# Shaping a minibinder against a PilZ domain-containing protein

The starting design is a 71-residue minibinder, modelled against a PilZ domain-containing protein from Paraglaciecola. The target sequence may represent just one domain of that protein.

Target sequence: MSLNHRTSNRAPLALEVKVRHMGKEMGETCTRNISPFGAFIEMPHPELRPDDFIELYFTDEQQNDALLLQKGLITHCSQEGIGVLFAYDSNEFRQMLHKKMPNKHRSRVFSS

Starting design: SAEEVYAAAQRLGENFDPYQEQSDAEVREIERVLRQLRALPPSPKRPWLIVLLERMLRWIPRVRRRRRRRQ

Nothing here is measured experimentally; all structures and binding effects are computational predictions.

The binder sits on the target through two segments. The first is the end of helix 1 and the following loop. Binder E14 and F16 form backbone hydrogen bonds to target K71, binder F16 and P18 rest on target F53, and binder Y19 lies against target M22.

The second is helix 3. Binder W48 nestles among target F37, L85 and Y88, with binder V51 and L52 making nonpolar contacts nearby. Farther along, binder R55, R58 and R62 form salt bridges with the target's acidic D51/D52 pair, and binder W59 covers target D51, D52 and F53.

Each mutant is compared with its parent, the best design up to that point. Replacements always refer to binder residues.

## 1. P47D

Mutant: P47D; predicted classification: affinity-reducing. Binder P47, in helix 3, has no persistent contact with the target, yet with aspartate there the binder cannot be placed reliably. Proline's rigid ring may help organize the helix next to binder W48. The parent is retained.

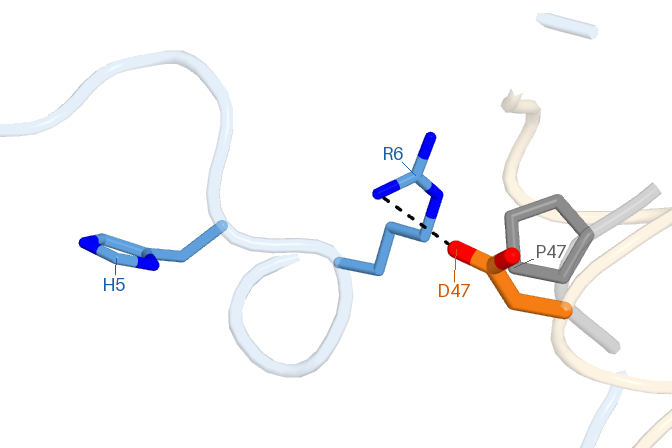
P47D near target H5 and R6, with the old side chain in gray, the new one in orange and target residues in blue. The close-ups each come from a single predicted structure, whose polar contacts are dashed; only those that persist from model to model count as bonds in the text.

## 2. P44F

Were the binder to take on P44F, the predicted result would be a loss of binding. Binder P44 lies in a loop with no lasting target contact, and the mutant's binding mode is uncertain. Exchanging proline for a bulky aromatic may disturb the loop leading into helix 3. Proline stays.

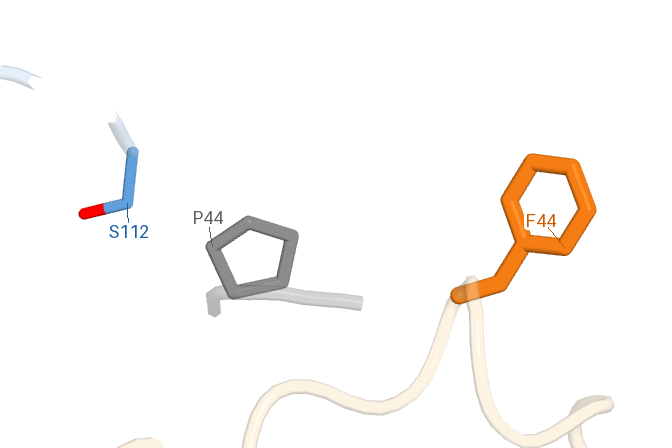
P44F laid onto the parent's pose, with target S112.

## 3. G13A

Carrying G13A, the modelled complex appears less stable than the parent. Binder G13, in helix 1, only grazes target K71 and A87, and the alanine mutant has no dependable placement. There may be little room for a methyl group, or the backbone may need glycine's conformational freedom. The replacement is dropped.

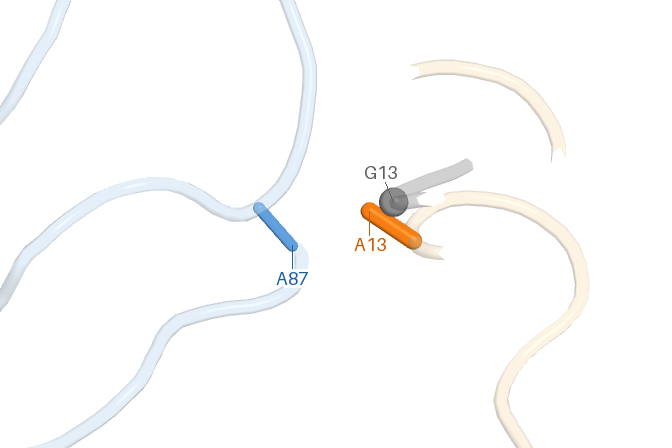
G13A beside target A87.

## 4. P18S

Mutant: P18S; predicted classification: affinity-reducing. The ring of binder loop residue P18 lies on target F53, a common pairing of proline with an aromatic face. With serine, no convincing arrangement emerges, perhaps because both nonpolar surface and loop rigidity are lost. The parent stands.

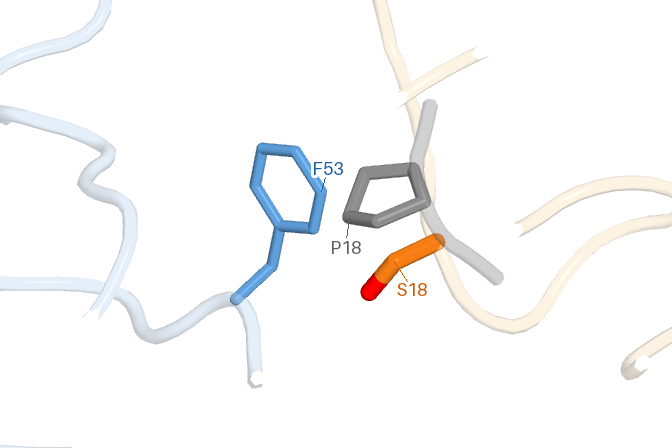
P18S beside target F53.

## 5. Q10R/M56L

Were the binder to take on Q10R/M56L, the expected result would be weaker binding. In the parent, Q10 on helix 1 brushes target Y88 and D89, while M56 on helix 3 brushes target F53. The double mutant cannot be positioned with confidence, and this comparison cannot assign the loss to either replacement. The pair is discarded.

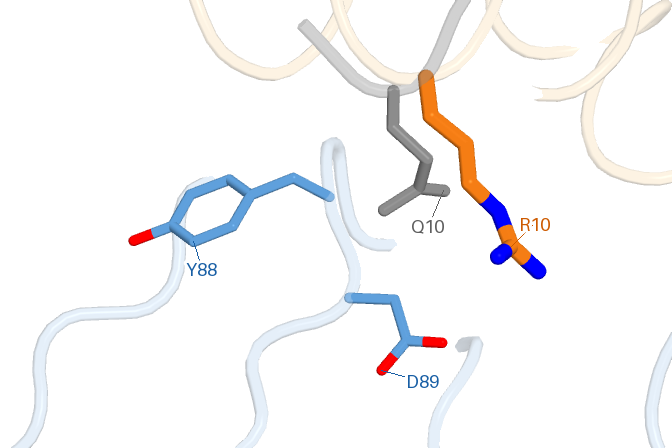
The Q10R replacement with target Y88 and D89.

## 6. P47N

Carrying P47N, the computed complex appears less stable than the parent. Binder P47 has no regular target contact to lose, but the placement again becomes uncertain. Asparagine is neutral, so negative charge cannot explain both results at this position; losing proline is the likelier common cause. The starting design remains the parent.

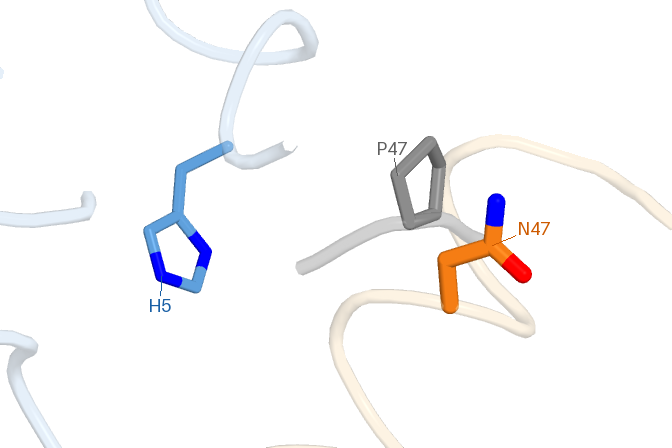
P47N near target H5.

## 7. Q10N

Mutant: Q10N; predicted classification: affinity-enhancing. Where glutamine only skims target Y88 and D89, binder N10 settles against D89 and hydrogen-bonds to its backbone. Being one methylene shorter probably puts the amide at a better distance.

Elsewhere, binder G13 gains a backbone hydrogen bond to target K71, and binder L52 and R55 pick up target L73 and F53, respectively. In exchange, binder V51 leaves target L85, while binder W59 loses its packing and R62 its hydrogen bond at target D51. This mutant becomes the parent.

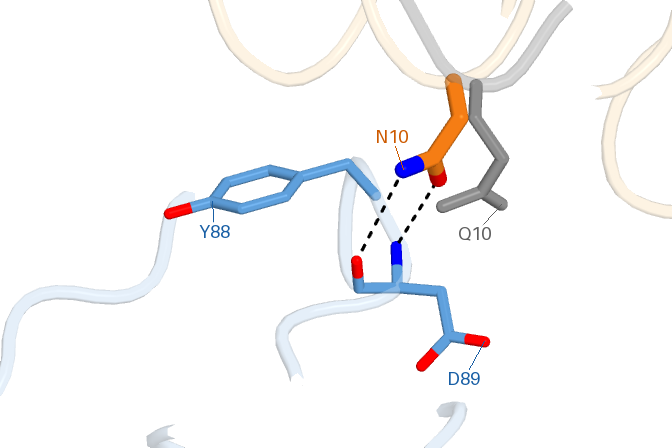
Q10N with target Y88 and D89.

## 8. W48Y

Were the binder to take on W48Y, a loss of binding would be predicted. Like tryptophan, tyrosine at this helix 3 position contacts target F37 and L85 and hydrogen-bonds to the backbone of target F86. However, packing against target Y88 disappears, as does that between binder L52 and target L73. The smaller ring seems to fill the site less well in this background, so it is not adopted.

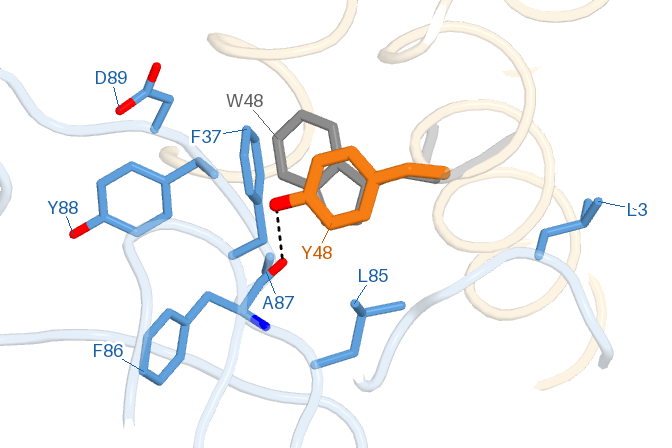
W48Y among target F37, L85, F86 and Y88.

## 9. P47D

Carrying P47D, the modelled complex appears less stable than the parent, which now includes N10. Binder P47 lightly touches target R6, whereas aspartate holds no consistent contact. A nearby opposite charge does not guarantee a salt bridge, and the result again suggests a structural role for proline, which is kept.

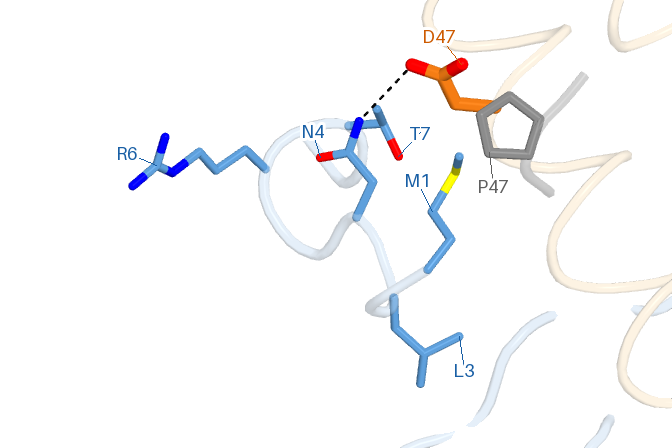
P47D with target M1, L3, N4, R6 and T7.

## 10. W59F

Mutant: W59F; predicted classification: roughly affinity-neutral. Binder W59, on helix 3, spans target M22, D52 and F53, while phenylalanine keeps only F53. The aromatic contact may therefore supply most of what this position contributes here. The parent is unchanged.

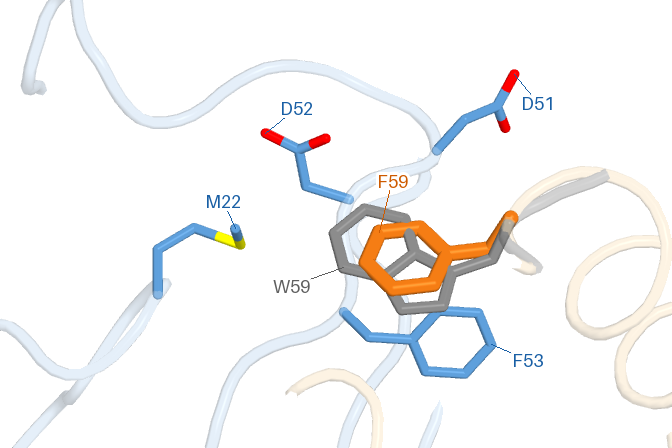
W59F with target M22, D51, D52 and F53.

## 11. W48Y/L49Y

Were the binder to take on W48Y/L49Y, the predicted result would be an improvement in binding. Binder Y48 preserves tryptophan's contacts with target F37, L85, F86 and Y88 and adds a hydrogen bond to the Y88 backbone. Binder Y49 just reaches target D89, where leucine has no stable contact. Binder V51 regains target L85, though binder L52 and R55 lose target L73 and F53, respectively.

W48Y alone fares worse on this same parent, so the second tyrosine matters, possibly by helping to seat the first. L49Y is not tried alone, leaving open whether it needs its partner. Both are carried forward.

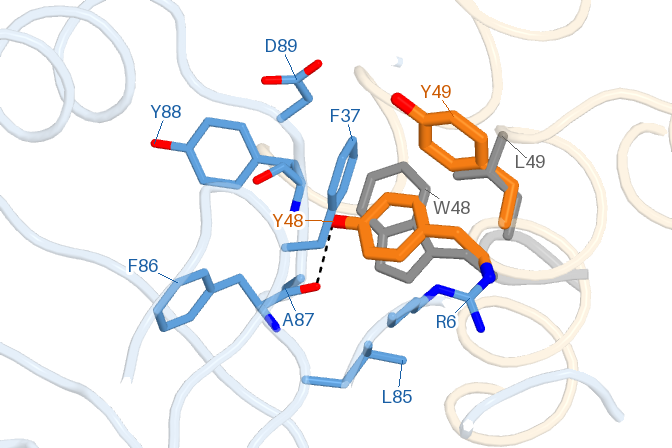
W48Y/L49Y with target residues including F37, L85, F86, Y88 and D89.

## 12. L52F

Carrying L52F, the computed complex appears less stable than the parent. Binder L52, in helix 3, rests on target L85 and A87. Phenylalanine also reaches target F53, L73 and F86, but binder V51 loses target L85. The larger ring may crowd a patch that leucine already fits: more contacts need not mean a better interface. Leucine stays.

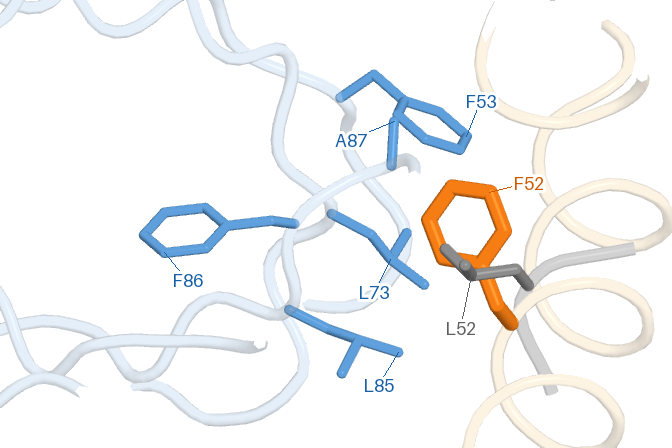
L52F among target F53, L73, L85, F86 and A87.

## 13. W59F

Mutant: W59F; predicted classification: affinity-enhancing. Both rings lie against target D52 and F53, so the local contacts do not explain the gain. In the binder loop, however, Y19 trades its hydrogen bond to the target M22 backbone for bonds to the target G23 backbone and target E55.

The smaller ring may let that loop settle differently in this parent. Since the same replacement is about neutral before W48Y/L49Y, its value evidently depends on the background. F59 joins the parent.

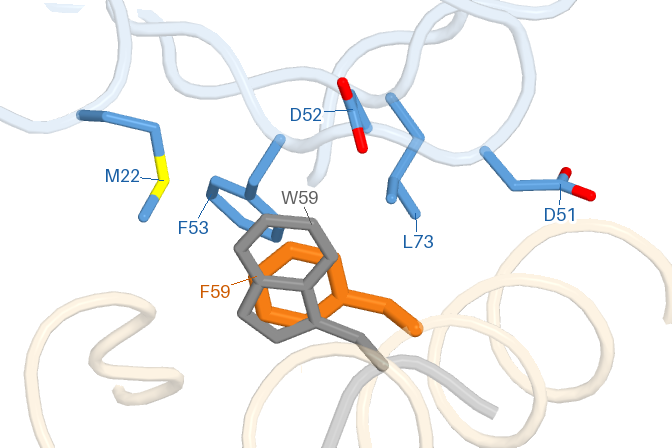
W59F with target M22, D51, D52, F53 and L73.

## 14. R66Q

Were the binder to take on R66Q, essentially no change in binding would be expected. Binder R66, late in helix 3, forms a salt bridge with target D52; glutamine gives this up and merely grazes target M22. The bridge may be worth little because water competes for charged groups at an interface edge. The parent keeps arginine.

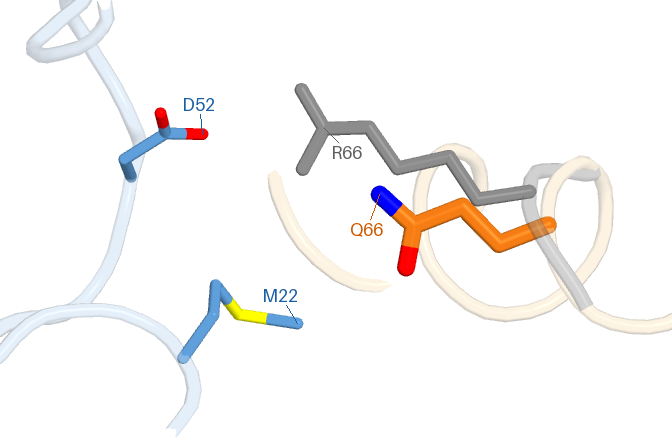
R66Q with target M22 and D52.

## 15. M56L

Carrying M56L, the modelled complex appears more stable than the parent. Binder M56 scarcely reaches target L73, whereas leucine packs against it. A branched, less flexible side chain plausibly suits this nonpolar strand surface. The earlier loss with Q10R/M56L may thus reflect the arginine or the different background. L56 is carried forward.

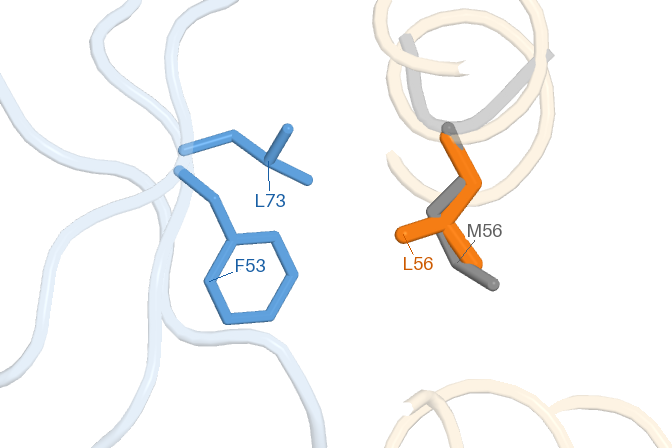
M56L beside target F53 and L73.

## 16. E14V

Mutant: E14V; predicted classification: affinity-reducing. Both residues make a backbone hydrogen bond to target K71 and lean on target Y88, so the contacts offer no explanation. Valine's beta branching generally suits helices poorly and might unsettle the end of binder helix 1. Glutamate stays.

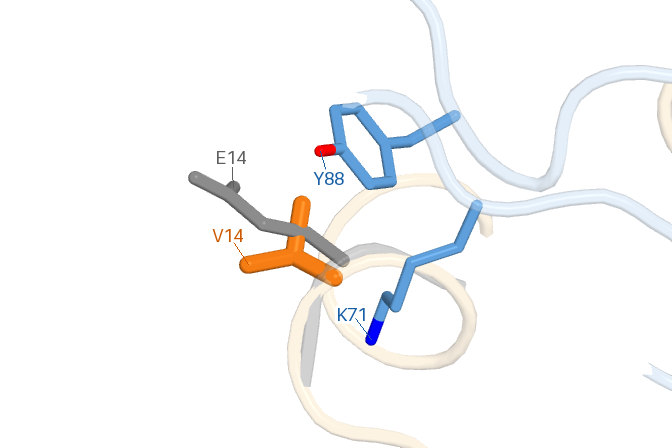
E14V with target K71 and Y88.

## 17. V51E

Were the binder to take on V51E, the predicted result would be stronger binding. Binder V51, in helix 3, sits against target L85. Glutamate preserves that contact and adds a salt bridge to target R6, while binder R62 gains packing on target D51. Glutamate's methylenes can apparently stand in for valine as its carboxylate reaches the positive charge. The replacement is kept.

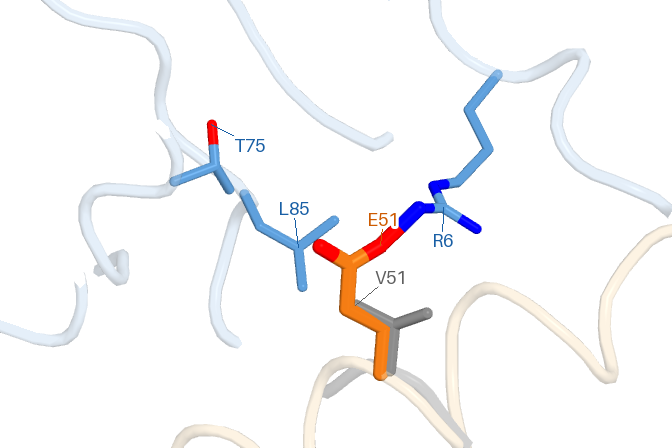
V51E with target R6, T75 and L85.

## The resulting design

The best design carries Q10N/W48Y/L49Y/V51E/M56L/W59F. It is predicted to bind far better than the starting design, and its interface is modelled with confidence.

Final sequence: SAEEVYAAANRLGENFDPYQEQSDAEVREIERVLRQLRALPPSPKRPYYIELLERLLRFIPRVRRRRRRRQ

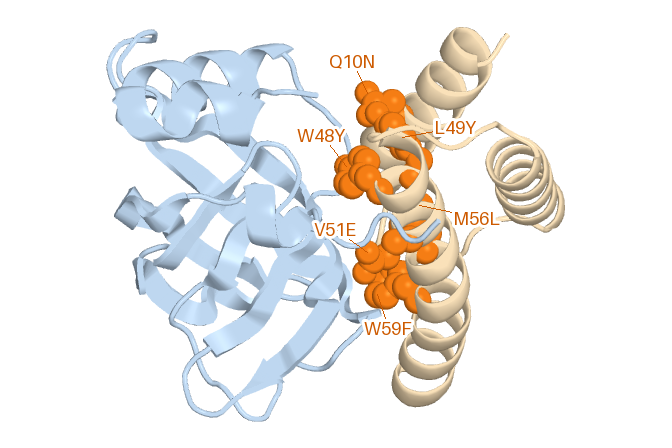
The whole final complex, with the target in pale blue, the binder in pale orange and side chains that differ from the start as orange spheres.

## What this target wants from a binder

The predictions favor a helix that covers the target's nonpolar surface with well-fitted side chains. Binder position 48 suits an aromatic that meets target F37 and L85 and donates a hydrogen bond to the target backbone, with tyrosine favored only alongside binder Y49. Leucines at binder 52 and 56 and phenylalanine at 59 together cover target A87, L73 and F53.

Around this core, the models favor complementary charges: binder E51 facing target R6, and binder R55, R58 and R62 facing target D51 and D52, although these three arginines are never varied. The salt bridge from binder R66 seems dispensable.

In the other segment, the predictions favor a short amide at binder 10 against target D89, backbone hydrogen bonds from binder G13, E14 and F16 to target K71, and a loop presenting binder P18 to target F53 and binder Y19 to target G23 and E55.

On the binder, they argue against phenylalanine at 52, alanine at 13, valine at 14 and the replacements tried for prolines 18, 44 and 47, even where the original residue hardly meets the target.